Changing a nanobody against a Dysgonomonas lipocalin-like protein

The target is a lipocalin-like domain-containing protein from Dysgonomonas.

Target sequence: MKHLSCVLLVVLVISCSSDNENEPEYIDNSLLWGSWYRKDTSVDSTVYIFKTDLCTSEYWETWPTTSKVDSYSWTYKLTKDNIILNDKHERPYKLAGNKLSVFENKSTWIEYTKVE

Starting nanobody, numbered sequentially like the target: QVQLVESGGGLVQAGGSLRLSCAASGRTDETFGMGWFRQAPGKEREIVGAIFLEFDHEYYADSVRGRVTISRDYAQNTVYLQMNSLKPEDTAVYYCAALESFPVRSLRLEYGYDYWGQGTQVTVSS

Predicted structure:
């Protein structure tokens, strides 16, 4: 009886694992570093800038003159299959050569090209 | 999926005020931005204003700046558009929209919004 109680306490402690054991496995993100470009329409475009741990999106208009209209920054981490923005927003991605594709909406992959 | 229902539209005289509501239901935990759009007869749909839900950032179109305010009731999953000093040019169908496409390029981009309400008519008489 006493030995069974001790075993239950050890099992309960083991079963109360921390959330750290369930954290995603983050990988090296250096292949993303730099700027990635997409012409969104005939009059606007997007640039994504990845630094060590920060992603910045820039929105550009080309009409009537070329100007940067908006810029936003998020923290990011990378897993095998996802970009994780602000520690909660997961986006599937594919990286091949100078192309970055991100599943940004419910139905479509969006492709960006590395800027030299 | 997120469902959005607008309400509060109607007929108002120029110089008047109106408050629109957008009730959100379904899986809203992935929504990080909300926008209001409008479409007048024979015109393209245009942004009125938008907010991020994760940080203090708002956008308002120049045509309405200083006359509208977007607010949110987190407990009711509802976003409001308060419109003051209304003009006949404000006559349109008003839509709310939810933004889940991330990272966001700009709050003003209609094609970045993933879920849309059915619209509510606002008519401003001269």
């Amino acid at each position: 009886m006493k030995h069974l109680s001790c075993v239950l306490l050890v099992v309960l402690v083991i079963s109360c694992s921390s959330d750290n054991e369930n954290e995603p496995e983050y990988i090296d993100n250096s292949l993303l570093w730099g700027s990635w470009y997409r012409k969104d329409t005939s009059v606007d475009s997007t640039v994504y800038i990845f630094k060590t741990d920060l992603c910045t999106s820039e929105y550009w208009e080309t009409w009537p003159t070329t100007s940067k209209v908006d810029s936003y920054s998020w923290t990011y981490k990378l897993t095998k299959d996802n970009i994780i923005l602000n520690d909660k927003h997961e986006r599937p991605y594919k990286l091949a050569g100078n192309k970055l594709s991100v599943f940004e909406n419910k139905s479509t992959w969006i492709e960006y090209t590395k800027v030299e | 999926q997120v469902q959005l229902v607008e309400s509060g539209g109607g007929l108002v005289q120029a110089g008047g005020s109106l408050r629109l509501s957008c009730a959100a239901s379904g899986r809203t935990d992935e929504t990080f931005g909300m926008g209001w759009f409008r479409q007048a007869p024979g015109k393209e749909r245009e942004i009125v204003g938008a907010i991020f839900l994760e940080f203090d950032h708002e956008y308002y179109a120049d045509s309405v700046r200083g006359r509208v305010t977007i607010s949110r009731d987190y407990a009711q999953n509802t976003v409001y558009l308060q419109m003051n000093s209304l003009k006949p040019e404000d006559t349109a169908v008003y839509y709310c929209a939810a933004l889940e496409s991330f990272p966001v390029r700009s709050l003003r981009l209609e094609y970045g919004y993933d879920y849309w309400g059915q619209g509510t008519q606002v008519t401003v008489s001269s």

All structures and binding outcomes here are predictions, untested by experiment.

Design 1. What do p.Phe52Leu in the nanobody's CDR2 loop and p.Val104Ala and p.Leu107Phe in its CDR3 loop do?

Result: Computed binding goes up. Leu52 keeps its contact with target Tyr72, Ala104 hydrogen-bonds to that residue through its backbone, and Phe107 swaps a backbone bond to it for packing. Some contacts are lost, but the fit around this tyrosine may compensate. This design becomes the reference, the basis for further changes until another beats it.

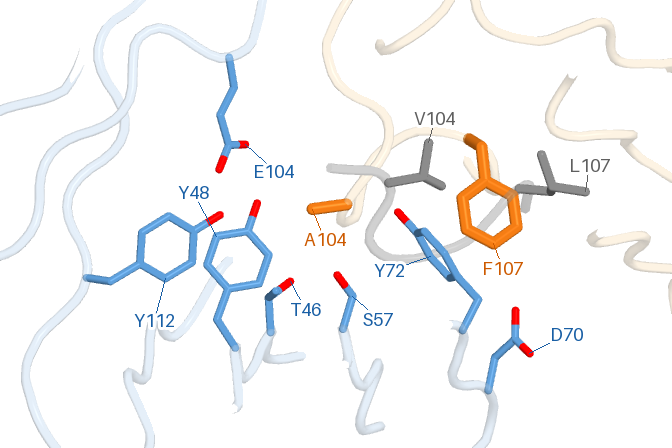
The changes p.Val104Ala and p.Leu107Phe near target Ser57 and Tyr72, with old side chains gray, new ones orange and target residues blue. Here and below, any dashes link polar atoms that lie close in one sampled model; a bond that most other predictions lack is treated as absent in the text.

Design 2. How do p.Pro103Val, p.Leu109Val and p.Tyr111Gln, all in CDR3, fare?

Result: They come out behind the reference in the prediction. The old residues only graze the target. Val103 now rests against target Glu104, and other contacts appear nearby, so the contacts do not explain the setback.

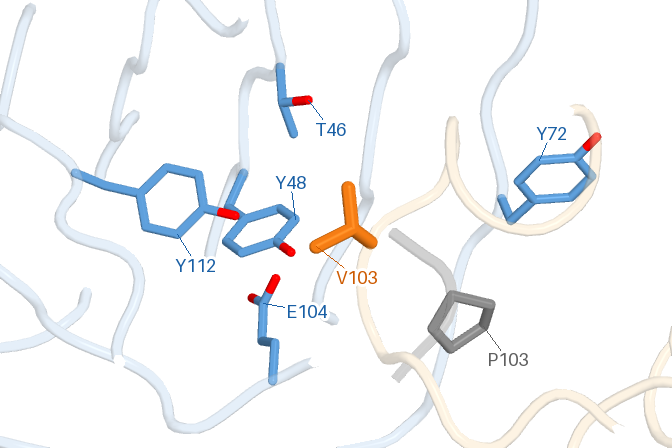
The change p.Pro103Val with target Tyr48, Tyr72 and Glu104.

Design 3. What about p.Glu100Asp, p.Phe102Val and p.Arg108Lys in CDR3?

Result: Computed binding goes down sharply, and the nanobody cannot be placed reliably. In the reference, Glu100 pairs with target Lys106, Phe102 lies against target Trp74, Leu85 and Arg91, and Arg108 covers target Tyr59, Val69 and Asp70. Each replacement keeps the charge or hydrophobicity but is shorter, so reach may matter.

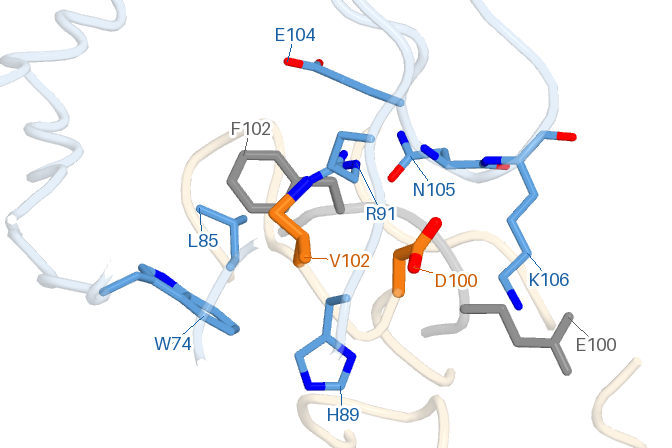
The changes p.Phe102Val and p.Glu100Asp with target Trp74, Arg91 and Lys106.

Design 4. What follows from the CDR3 changes p.Arg105Ser, p.Arg108Tyr and p.Tyr115Glu?

Result: They are predicted to impair binding greatly. Arg105 forms a salt bridge with target Asp40 in the reference, and Tyr115 hydrogen-bonds to target Lys106. The new contacts are uncertain, but removing two arginines beside target aspartates plausibly spoils the charge match.

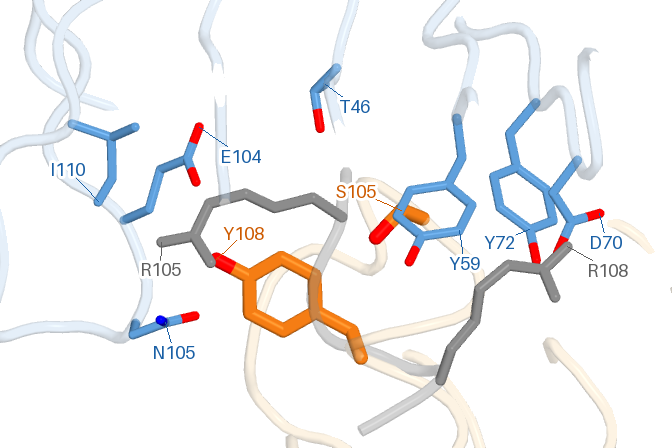
The changes p.Arg105Ser and p.Arg108Tyr with target Thr46, Tyr59 and Asp70.

Design 5. How does p.Phe32Tyr in CDR1 combine with p.Leu52Asp and p.Arg108Lys?

Result: The design comes out far behind in the prediction, with no dependable structure for the complex. Tyrosine adds a hydroxyl to a ring that meets target His89, while aspartate puts a charge where leucine touches target Tyr72. Burying polar groups can be costly, though the shorter Lys108 may also contribute.

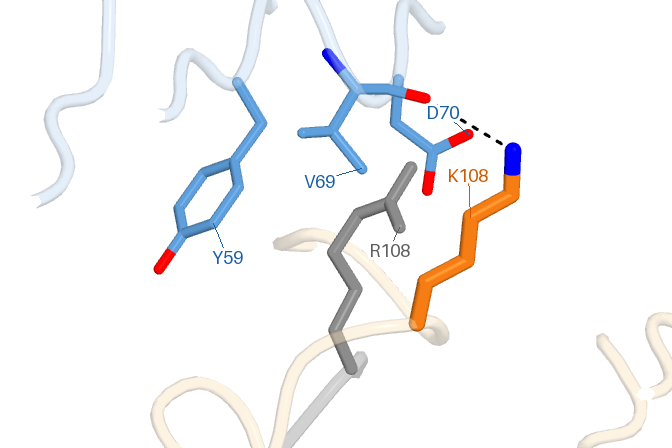
The change p.Arg108Lys with target Tyr59, Val69 and Asp70.

Design 6. What if each loop changes a phenylalanine, with p.Phe32Asp, p.Phe55Trp and p.Phe102Met?

Result: Computed binding falls steeply. Between them, the old rings cover target Tyr72, Trp74, Leu85 and His89. No clear binding mode emerges, perhaps because a charge, a larger ring and a flexible chain together fit this largely aromatic surface poorly.

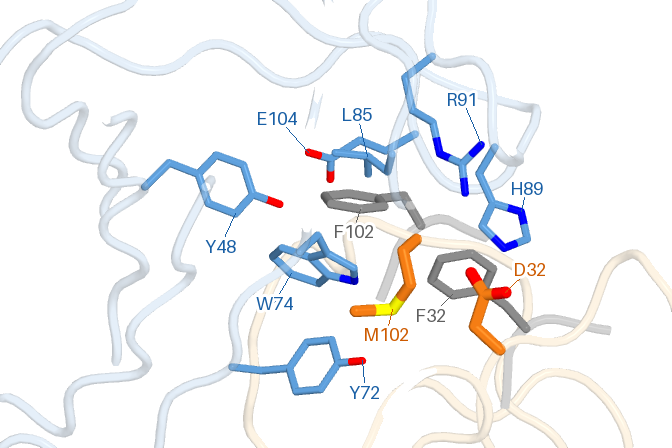
The changes p.Phe102Met and p.Phe32Asp with target Trp74, Leu85 and His89.

Design 7. Where do p.Phe32Glu, p.Tyr59Lys and p.Pro103Ile, again one per loop, lead?

Result: The prediction puts them far behind and leaves the interface unresolved. Binder Tyr59 and Pro103 hardly reach the target in the reference. Replacing the ring against target His89 with an acid is one suspect, and losing proline's restraint on CDR3 is another.

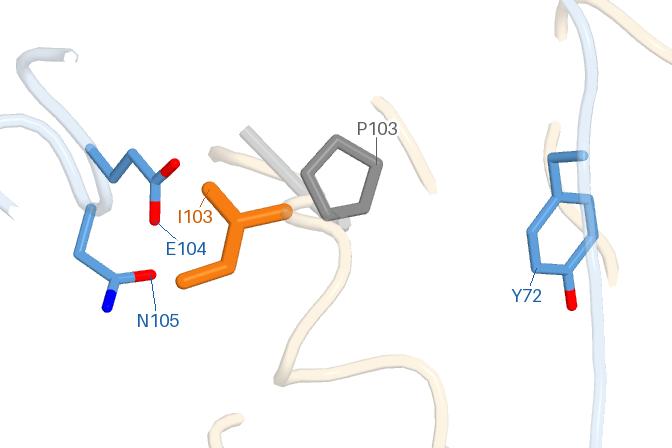
The change p.Pro103Ile with target Tyr72, Glu104 and Asn105.

Design 8. What happens with p.Phe32Tyr, p.Glu54Lys and p.Arg108Thr?

Result: They are predicted to impair binding severely. Glu54 in CDR2 normally forms a salt bridge with target Lys88 and a hydrogen bond with target His89. Lysine could turn that attraction into repulsion, but without a trustworthy structure, and with two other contact residues changed, the cause stays open.

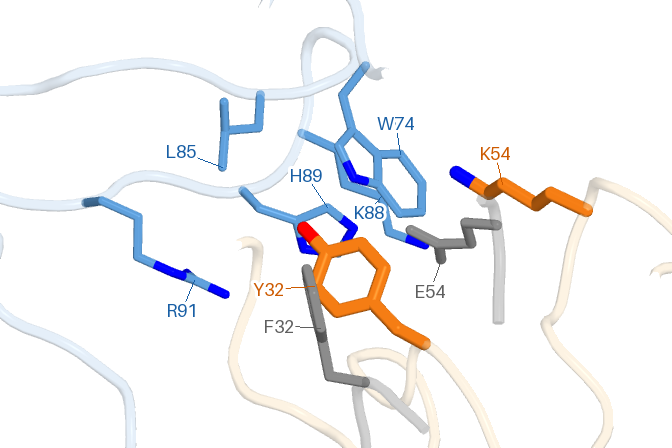
The changes p.Glu54Lys and p.Phe32Tyr with target Lys88 and His89.

Design 9. How do p.Tyr59Arg, p.Arg105Trp and p.Tyr115Asp compare with the reference?

Result: Computed binding goes far down, and the nanobody's position is unclear. Tryptophan cannot reproduce the salt bridge from Arg105 to target Asp40, and may crowd target Thr46. As in design 4, the binder's hydrogen-bonding Tyr115 changes too, so their effects cannot be separated.

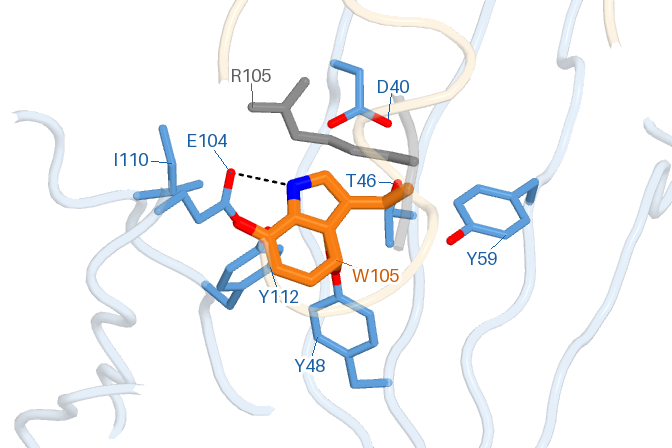
The change p.Arg105Trp with target Asp40, Thr46 and Tyr48.

Design 10. What comes of p.Glu30Asp in CDR1, p.Glu54Asp in CDR2 and p.Pro103Ser in CDR3?

Result: They are predicted to improve binding greatly, and all three carry forward in the new reference. Whereas Glu30 has no lasting contact, Asp30 forms salt bridges with target Arg91 and Lys106. Asp54 retains the links to target Lys88 and His89, and Ser103 adds a backbone hydrogen bond to target Tyr72.

The unchanged Phe32 also gains packing against target Trp74 and Leu85. Shorter acids and a backbone freed from proline may let the loops settle closer, though no single change can take the credit.

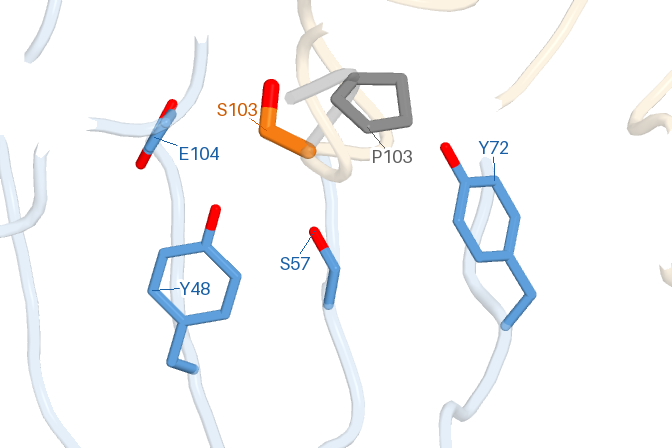
The change p.Pro103Ser with target Tyr48, Ser57 and Tyr72.

Design 11. What do p.Phe32Tyr, p.His57Trp and p.Ser103Glu do to this reference?

Result: Computed binding drops heavily, with no credible arrangement of the partners. In the reference, Phe32 nestles among target Trp74, Leu85, His89 and Arg91, while His57 in CDR2 hydrogen-bonds to target Asp70. All three replacements are larger, which suggests crowding.

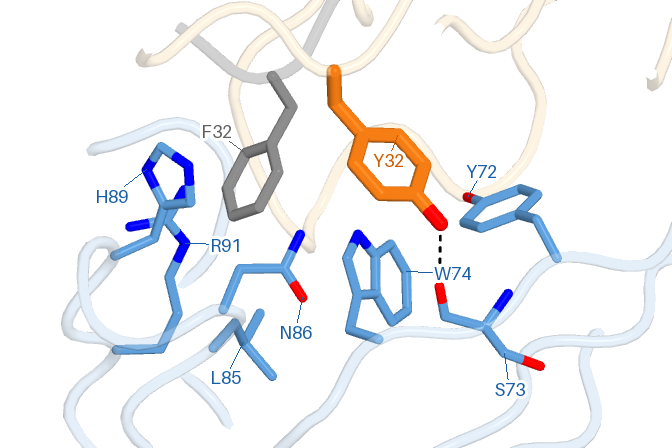
The change p.Phe32Tyr with target Trp74, Leu85, His89 and Arg91.

Design 12. How about p.Thr31Val in CDR1 with p.Phe55Asn and p.Arg108Tyr?

Result: The design comes out behind in the prediction. Binder position 31 only brushes target His89 either way. Asn55 gives up the ring's packing against target Ser73 and Trp74, and Tyr108 replaces a salt bridge to target Asp70 with a hydrogen bond. Either loss could matter.

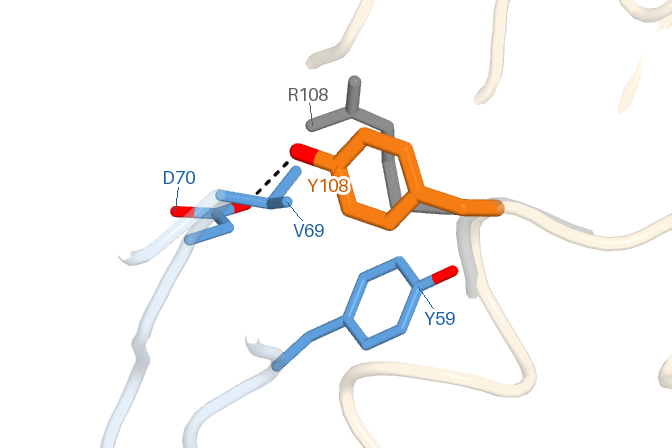
The change p.Arg108Tyr with target Tyr59, Val69 and Asp70.

Design 13. What is the effect of p.Leu52Phe, p.Ser103Arg and p.Leu109Trp?

Result: They are predicted to impair binding strongly, and the new contacts cannot be read reliably. Leu52 and Ser103 meet target Tyr72 in the reference, and Leu109 leans on target Tyr59. The starting nanobody accommodates Phe52, so bulk at binder position 103 or 109 seems the likelier problem.

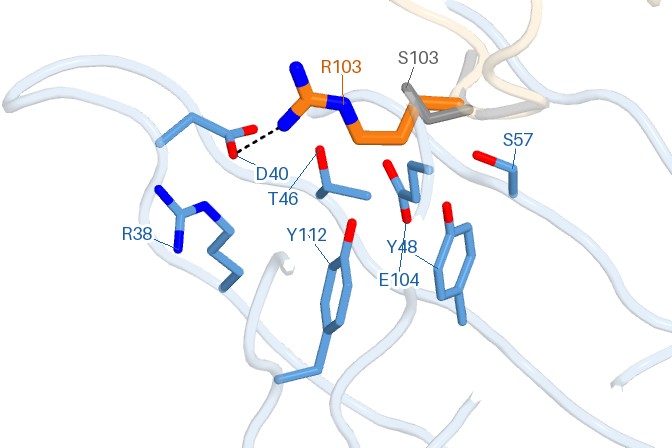
The change p.Ser103Arg with target Arg38, Tyr48 and Glu104.

Design 14. What if p.Thr31Val and p.Phe55Asn come with p.Glu110Gly in CDR3?

Result: Computed binding goes down. Neither residue at binder position 110 holds a contact, and Asn55 merely skims target Tyr72, Ser73 and Trp74. With Arg108 retained this time, the shared loss of the Phe55 ring is a reasonable explanation, although Val31 is also common to both designs.

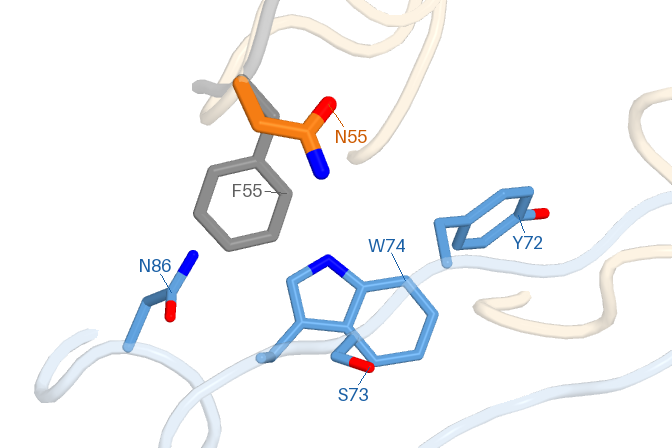
The change p.Phe55Asn with target Tyr72, Ser73 and Trp74.

Design 15. How does p.Thr31Val fare alongside p.Phe107Tyr and p.Arg108Ser?

Result: The trio lands far behind in the prediction, without a convincing docked structure. Serine lacks the length and charge with which Arg108 lies along target Tyr59 and pairs with target Asp70. The added hydroxyl on Tyr107 might also disturb packing against target Tyr72.

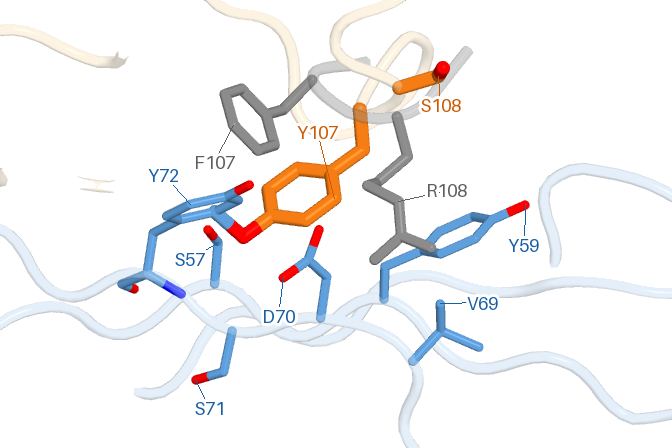
The changes p.Arg108Ser and p.Phe107Tyr with target Tyr59, Asp70 and Tyr72.

Design 16. What do p.Phe102Trp, p.Ser103Ala and p.Phe107Leu do in CDR3?

Result: Computed binding goes down sharply. Trp102 touches additional target residues, Cys55 and Ile83, and Ala103 keeps the backbone bond. However, Leu107 scarcely reaches target Tyr72, binder Ser101 loses target Glu104, and binder Arg27 and Arg105 approach positive target residues. The larger ring may shift the loop at its neighbours' expense.

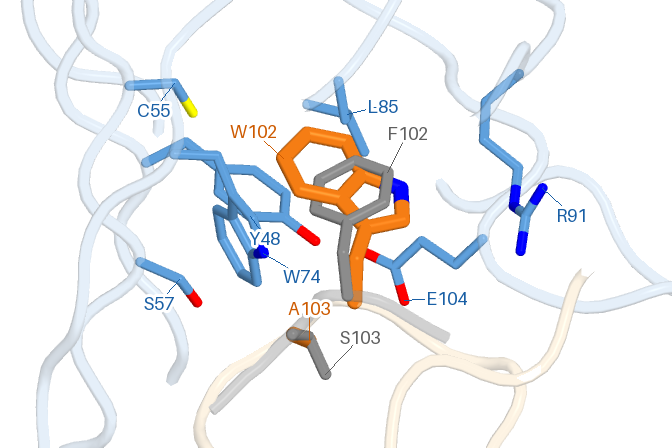
The changes p.Phe102Trp and p.Ser103Ala with target Tyr48, Cys55 and Trp74.

Design 17. Where do p.Leu52Phe, p.Phe55Pro and p.Phe107Val leave the nanobody?

Result: They are predicted to impair binding greatly, leaving its placement in doubt. The old residues all press on the target strand from Tyr72 to Trp74. Proline and valine offer less surface than the rings they replace, and proline may also distort CDR2.

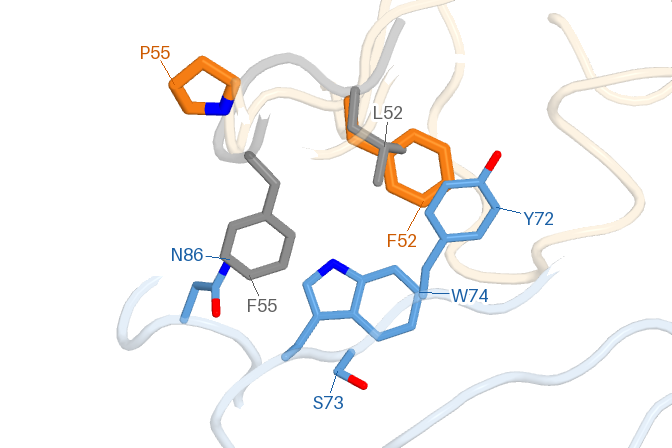
The changes p.Leu52Phe and p.Phe55Pro with target Tyr72, Ser73 and Trp74.

Design 10 is the best overall, far ahead of the start in the prediction and with a confidently modelled interface. It carries p.Glu30Asp, p.Phe52Leu, p.Glu54Asp, p.Pro103Ser, p.Val104Ala and p.Leu107Phe.

Final sequence: QVQLVESGGGLVQAGGSLRLSCAASGRTDDTFGMGWFRQAPGKEREIVGAILLDFDHEYYADSVRGRVTISRDYAQNTVYLQMNSLKPEDTAVYYCAALESFSARSFRLEYGYDYWGQGTQVTVSS

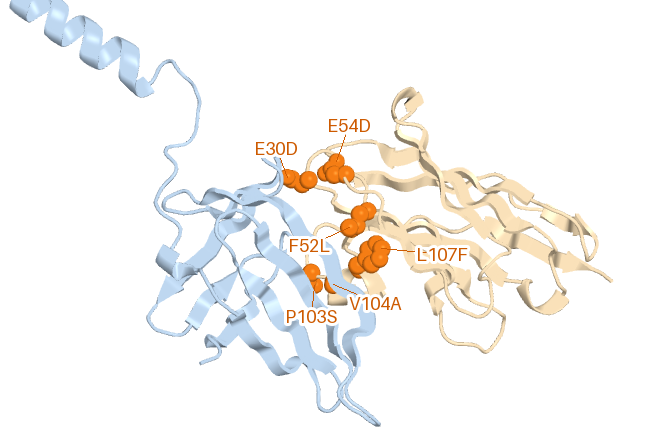
The final complex, with the target pale blue, the binder pale orange and side chains that differ from the start as orange spheres.

For this target, the predictions favor a hydrophobic centre: binder Phe32 and Phe102 against target Trp74 and Leu85, with binder Leu52, Phe55 and Phe107 along the target's Tyr72 to Trp74 strand. Small residues at binder positions 103 and 104 supply backbone hydrogen bonds to target Tyr72.

Around that centre they favor matched charges. Binder Asp30 faces target Arg91 and Lys106, Asp54 faces target Lys88, Arg105 faces target Asp40 and Asp44, and Arg108 faces target Asp70. Because the changes come in groups, each preference is an inference, but the predictions argue against removing or reversing these charges, resizing the contact phenylalanines or making them polar, and putting a bulky side chain at binder position 103.